# Designing a nanobody against a PilZ domain-containing protein

The target is a PilZ domain-containing protein from Thiocystis.

Target sequence: MDHRLGQRVDITLPVRLRFQDQTNHSGFTVNVGRGGMFVETRAPVPAHGCVEVQIALDLSAGGQDILLSAFVVHRFGSGLGLMFRDLDASNGQMIENLLIQFG

Starting nanobody, numbered sequentially along the chain: EVQLVESGGGVVQPGGSLRLSCAASGSTVTPLLMAWYRQAPGKQRELVALIHLFGRINSADSVKGRFTISRVNAKDTVYLQMNSLRPEDTALYYCYMTFEESSRFLHYWGQGTLVTVSS

In silico complex, binder last:
Amino acid sequence: MDHRLGQRVDITLPVRLRFQDQTNHSGFTVNVGRGGMFVETRAPVPAHGCVEVQIALDLSAGGQDILLSAFVVHRFGSGLGLMFRDLDASNGQMIENLLIQFG
Amino acid sequence: EVQLVESGGGVVQPGGSLRLSCAASGSTVTPLLMAWYRQAPGKQRELVALIHLFGRINSADSVKGRFTISRVNAKDTVYLQMNSLRPEDTALYYCYMTFEESSRFLHYWGQGTLVTVSS
Repeated sequence: MDHRLGQRVDITLPVRLRFQDQTNHSGFTVNVGRGGMFVETRAPVPAHGCVEVQIALDLSAGGQDILLSAFVVHRFGSGLGLMFRDLDASNGQMIENLLIQFG
Repeated sequence: EVQLVESGGGVVQPGGSLRLSCAASGSTVTPLLMAWYRQAPGKQRELVALIHLFGRINSADSVKGRFTISRVNAKDTVYLQMNSLRPEDTALYYCYMTFEESSRFLHYWGQGTLVTVSS
């Protein structure tokens, strides 16, 4: 199943991925949409796929990291496809703003 | 402590050009992301353009072809070249930078520099 159904925007944002084994991995987004994102990273594929994602963008001018949970749903080349696990209203609005302005 | 110092705003006629600059001081590392936001009267702050450490650029559709973001890493400085300015570009423009330190991102904002486009 293609978890990227719907609109995606091509945007490069720094990210950090925290795997369940507590390792941290750097990367950057390749695209972002309502249901997920694709992240370029040298991280290995995690054994079981819930990861935390920190995104280096502050849309509110409050200085807070964007934090969200996602499942790794596939690996393609040096990238990981992520499907958002539970997207709160604030993070959902951030994604909508990116889609409107960069889509 | 990192401080961002913006310059280059002013009053310009429609069709004119301005170049904004923003330098970070007090940092020992190169920013990962540098960006410009703007906030027009009565509107929400919006992302205008960003540039990643490795040179990837994204610009909002409203400014593509008119605005160009660039960075000089040796100076921790980001620029916004604004050409073909329109009255709707009138806004307070904010410099924004993100640094990675230890295991977290640090976010810094400039105070803003005003751009007014009017005849």

All structures and effects described here are predictions from a structural model, plausible but untested by experiment.

## CDR3 and CDR2 at the target's loop and strands

The first candidate carries H107N in CDR3, and its predicted binding is much weaker than that of the starting design, our initial reference. H107 rests against the target's A56 and G63 and hydrogen-bonds to D65. With asparagine, the model cannot place the binder reliably, so the ring may supply something a small amide lacks.

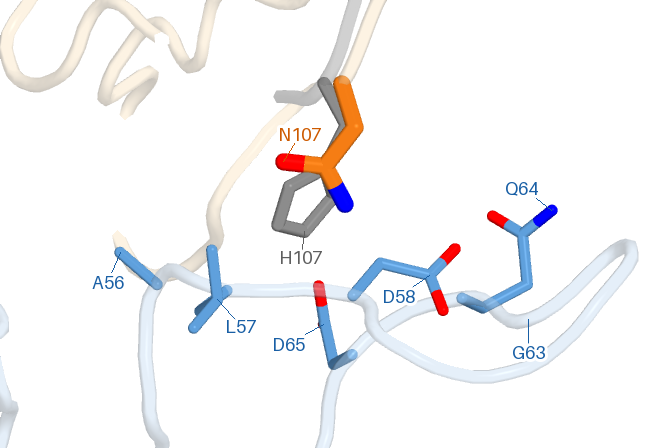
The H107N swap near target A56, G63 and D65, with the old side chain gray, the new one orange and target residues blue. Here and below, any dashes link polar atoms that lie close in one sampled model; some don't hold up in repeat predictions, and the text doesn't count them.

R56D, in CDR2, is predicted to impair binding severely. The arginine lies against the target's T12, while the aspartate candidate has no dependable pose. The swap both shortens the side chain and reverses its charge, and either could matter.

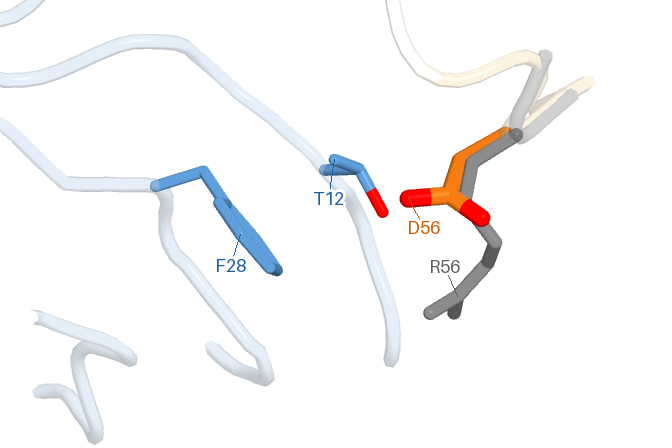
R56D, laid onto the reference's pose, near target T12 and F28.

With H52N, also in CDR2, predicted binding is stronger. Histidine touches the target's T12 and P14; asparagine gives up P14, hydrogen-bonds to T12 and meets F28. The binder's L50 also gains contact with T12, and its F54 with F28, suggesting that a compact polar residue lets the loop sit more snugly. This candidate becomes the reference.

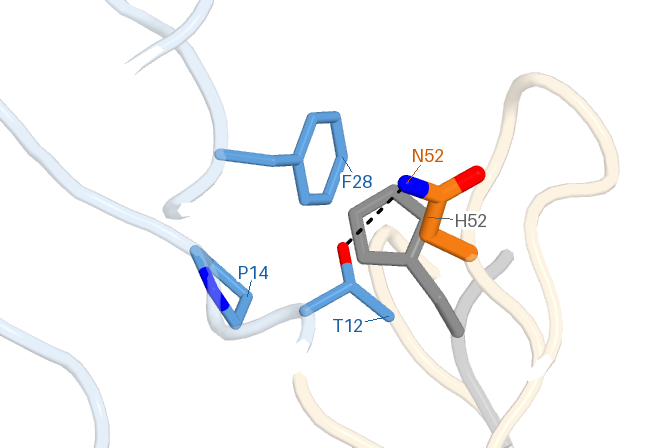
H52N beside target T12, P14 and F28.

H107D is predicted to destabilize the complex greatly. In the new reference, H107 lies along the target's A56, L57 and D58 and still hydrogen-bonds to D65. Aspartate yields no trustworthy pose, plausibly because it removes the ring and brings negative charge near the acidic D58 and D65.

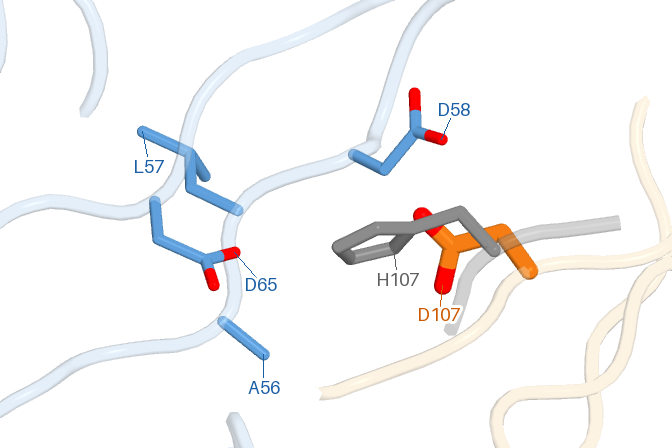
H107D among target A56, L57, D58 and D65.

For N52Y, the predicted effect is negative. Tyrosine touches the target's T12, P14 and F28 but lacks asparagine's hydrogen bond to T12. The binder's L50 and F54 also lose their recently gained contacts, as though the bulky ring props the loop away.

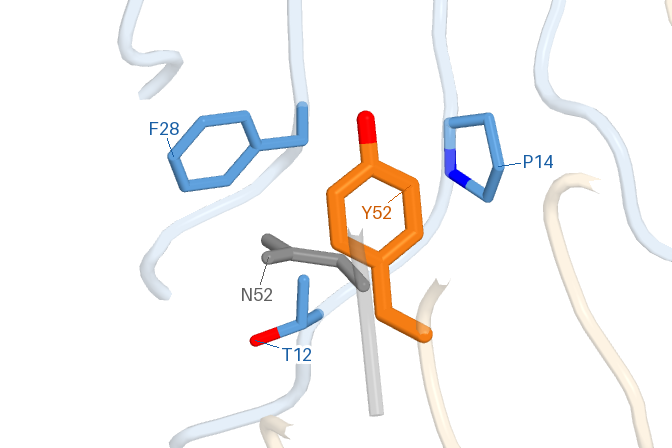
N52Y beside target T12, P14 and F28.

H107Y leaves predicted binding about the same. Tyrosine loses the target's L57 but keeps A56, D58 and the hydrogen bond to D65; elsewhere, CDR2 picks up contacts with target E40 and T41. Set beside asparagine and aspartate, this suggests that the site suits a ring able to donate a hydrogen bond. The reference keeps H107.

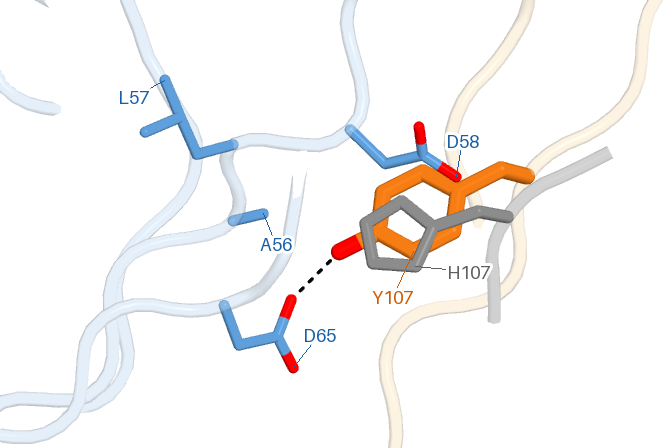
H107Y near target A56, D58 and D65.

The CDR2 swap L53I has a neutral predicted effect. Leucine only grazes the target's F28, and isoleucine makes fuller contact. That extra contact brings no evident benefit, and L53 stays.

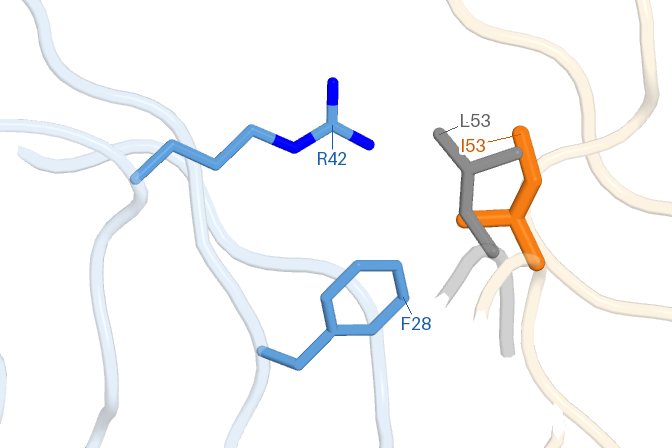
L53I near target F28 and R42.

## Along the target strand from I11 to R16

E100Y, in CDR3, makes predicted binding much weaker. Glutamate forms a salt bridge with the target's R16. Tyrosine still lies against that arginine but offers no opposite charge, so the lost ion pair is the likely cause.

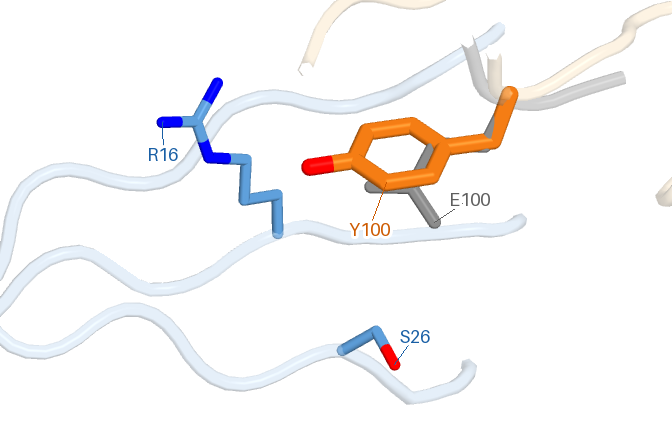
E100Y near target R16 and S26.

In CDR2, L50F is predicted to impair binding badly. Leucine contacts the target's I11 and T12, and phenylalanine extends this to L13 and F102. However, the binder's N52 loses its hydrogen bond to T12, and H107 loses contact with target D58. The larger side chain probably gains its contacts by disturbing the fit elsewhere.

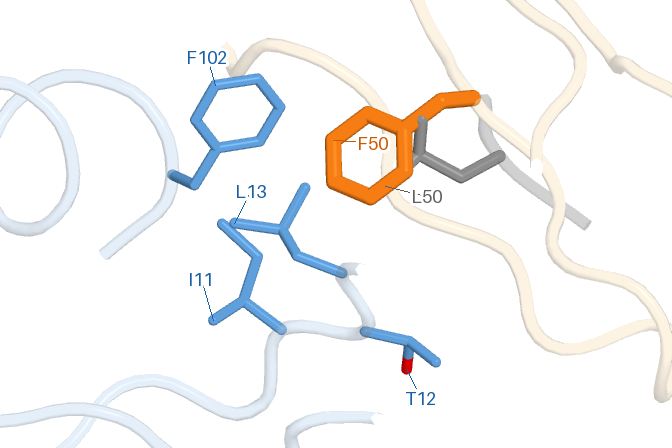
L50F among target I11, T12, L13 and F102.

R56K is predicted to destabilize the complex. Lysine keeps the positive charge and still touches the target's T12, but the binder's L50 and N52 both lose hold of that threonine. Charge alone is evidently not enough; arginine's length and flat guanidinium group may help keep CDR2 seated.

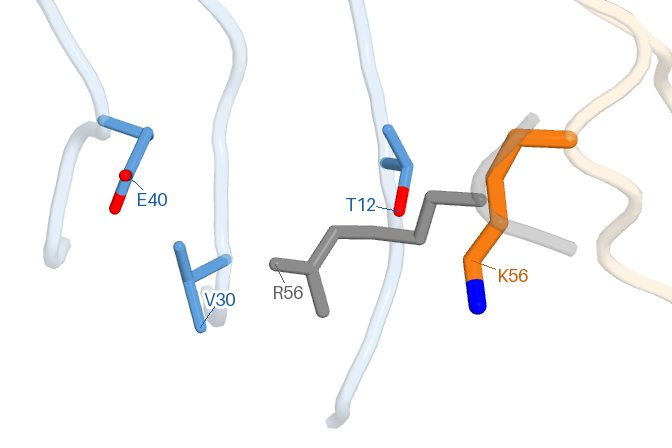
R56K near target T12, V30 and E40.

The predicted effect of F105L, in CDR3, is strongly negative. Phenylalanine spreads across the target's P14, V15, R16, Q54, I55, A56 and D65. Leucine reaches only R16, Q54 and A56, and the binder's H107 slips off target D58. A smaller hydrophobic group seems unable to cover this patch.

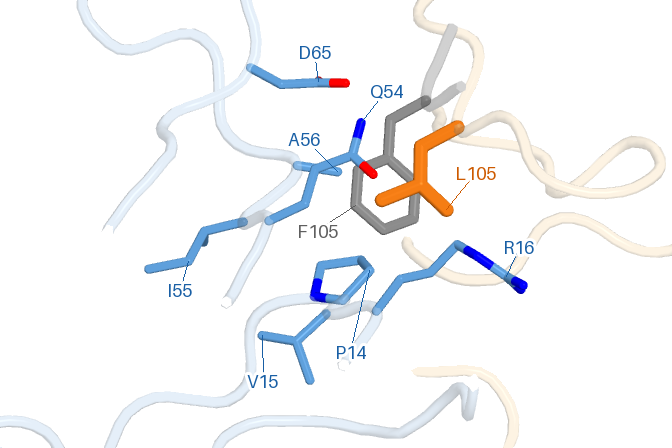
F105L near target P14, V15, R16, Q54, A56 and D65.

With F105I, predicted binding is far weaker. Isoleucine retains only the target's R16 and A56, and a new hydrogen bond from the binder's E100 to target S26 does not compensate. Both aliphatic swaps point to a need for a broad, flat ring.

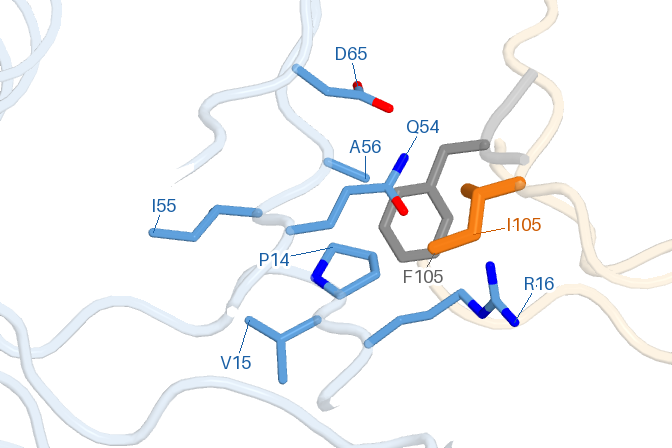
F105I near target P14, V15, R16, Q54, A56 and D65.

## CDR3 and CDR1 around A56, P14 and R16

T98V, in CDR3, is predicted to improve binding. Threonine only brushes the target's A56 in the reference, whereas valine sits firmly against it. The two have nearly the same shape, but valine has a methyl in place of the hydroxyl, which probably suits alanine's nonpolar side chain better. This candidate, carrying H52N and T98V, is now the reference.

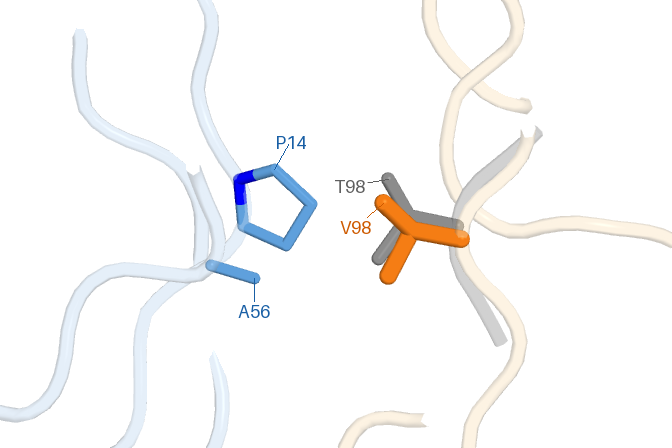
T98V near target P14 and A56.

The CDR1 swap L32Y is predicted to destabilize the complex substantially. Leucine touches both P14 and F28 of the target, while tyrosine keeps only P14. The longer, more rigid side chain may fit this hydrophobic spot poorly, though the lost contact hardly explains so large an effect.

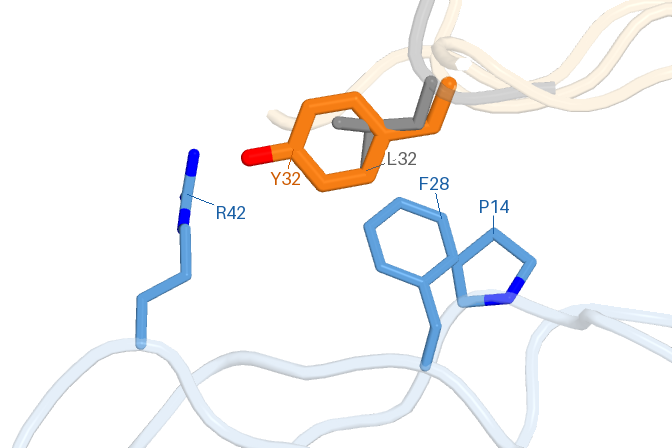
L32Y near target P14, F28 and R42.

S103R, in CDR3, produces no clear change in predicted binding. Serine hydrogen-bonds to the target's R16 through its backbone. Arginine instead lies against R16, where added contact may offset the repulsion between like charges. The swap is not kept.

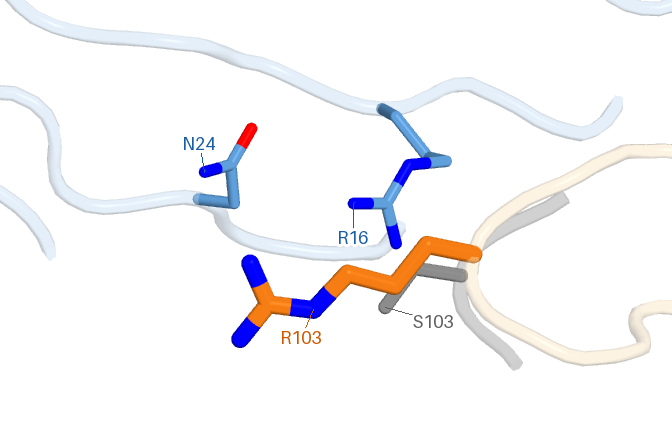
S103R near target R16 and N24.

For S103T, the predicted effect is neutral. Threonine makes only glancing contact with the target's R16 and Q54, without the backbone hydrogen bond. That bond appears dispensable, and the reference retains serine.

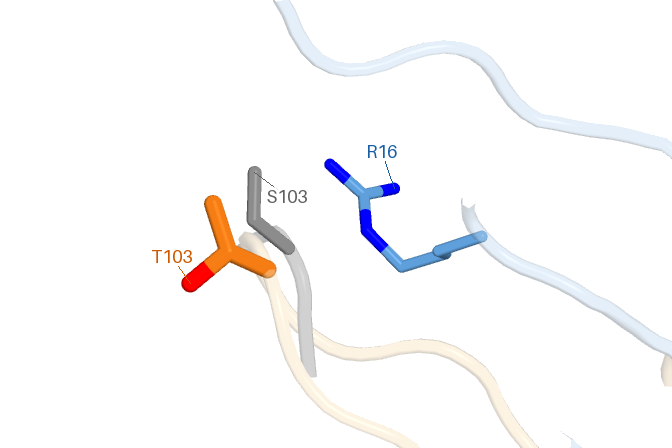
S103T beside target R16.

## CDR2 and the base of CDR3

N52L is predicted to impair binding sharply. Leucine touches the target's T12, P14 and F28, but its side chain cannot hydrogen-bond. The binder's L50 loses I11 and T12, and its F54 loses F28. New contacts elsewhere, including a hydrogen bond from the binder's R56 to T12, do not make up for this. With histidine and tyrosine also trailing asparagine, the site seems to favor a small polar group.

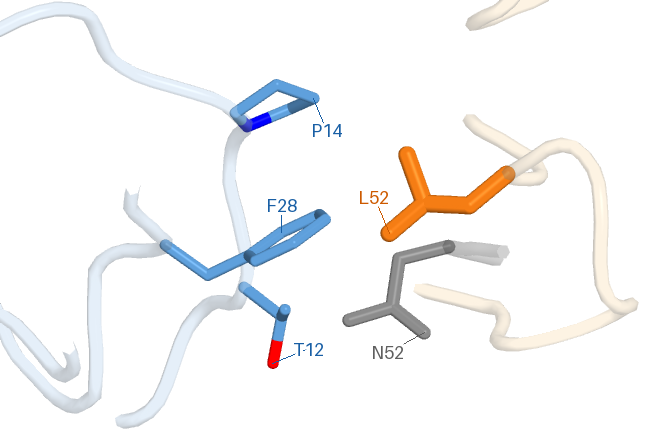
N52L beside target T12, P14 and F28.

With S59I, in CDR2, predicted binding is essentially unchanged. Serine and isoleucine alike only skim the target's F102, although the binder's H107 gains contact with target L57. Position 59 seems too peripheral for added hydrophobicity to help, so serine stays.

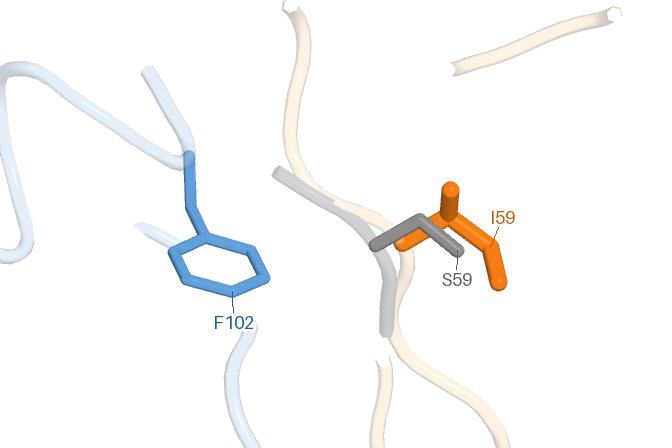
S59I near target F102.

Y96D, at the base of CDR3, has little predicted effect. Tyrosine lies against the target's D58 and hydrogen-bonds to its backbone, while aspartate makes no lasting target contact. The binder's Y37 and W109 also lose their hydrogen bonds to D58, and its L53 gains contact with target F28. The contacts do not explain why these losses are tolerated. The swap is not carried forward.

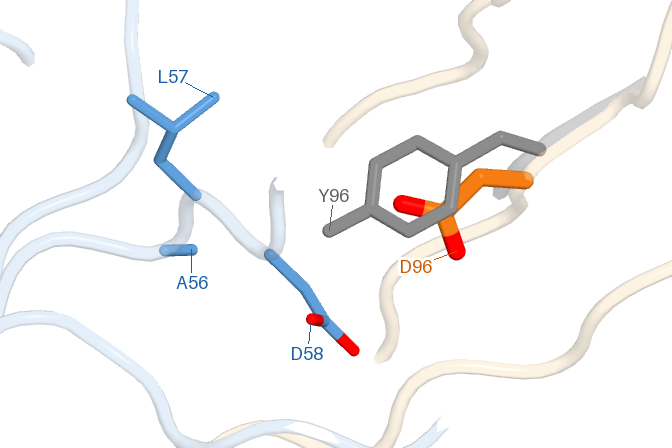
Y96D near target A56, L57 and D58.

## The whole interface

The best design combines H52N and T98V. Its predicted binding is stronger than the starting design's, and the model is moderately confident in its interface.

Final sequence: EVQLVESGGGVVQPGGSLRLSCAASGSTVTPLLMAWYRQAPGKQRELVALINLFGRINSADSVKGRFTISRVNAKDTVYLQMNSLRPEDTALYYCYMVFEESSRFLHYWGQGTLVTVSS

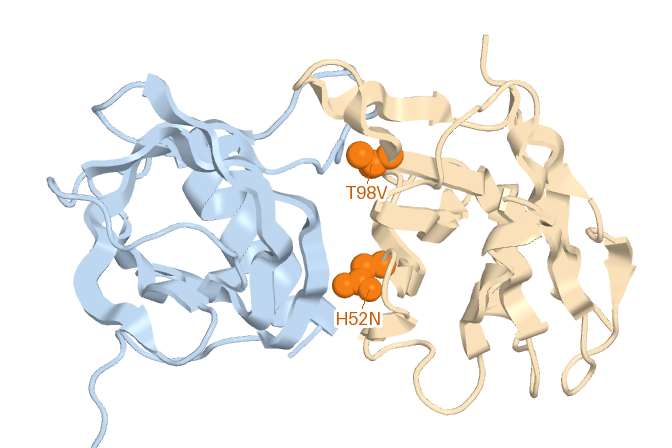
The final complex, with the target pale blue, the binder pale orange and the swapped side chains, N52 and V98, as orange spheres.

Along the target's I11, T12, P14 and F28, the predictions favor a close fit with little extra bulk. Binder position 52 does best with asparagine, which hydrogen-bonds to T12 and appears to leave room for its neighbors. Positions 32 and 50 prefer leucine to the aromatic residues tried, and position 56 prefers arginine even to lysine.

Around the target's R16, A56 and D65, the predictions favor a negative charge at binder position 100, a broad aromatic ring at 105 and a small nonpolar side chain at 98. Position 107 suits a hydrogen-bonding ring, either histidine or tyrosine. Positions 53, 59, 96 and 103 tolerate the swaps tried without gaining from them. Framework residues also meet the target, including L47 at F102 and W109 at D58, but no candidate varies them.

The predictions argue against enlarging or removing the polar group at 52, crowding position 50, breaking the salt bridge to the target's R16, and giving up the rings at 105 and 107. In this model, extra contacts at one residue are a poor trade when its neighbors lose their hold on the target's T12.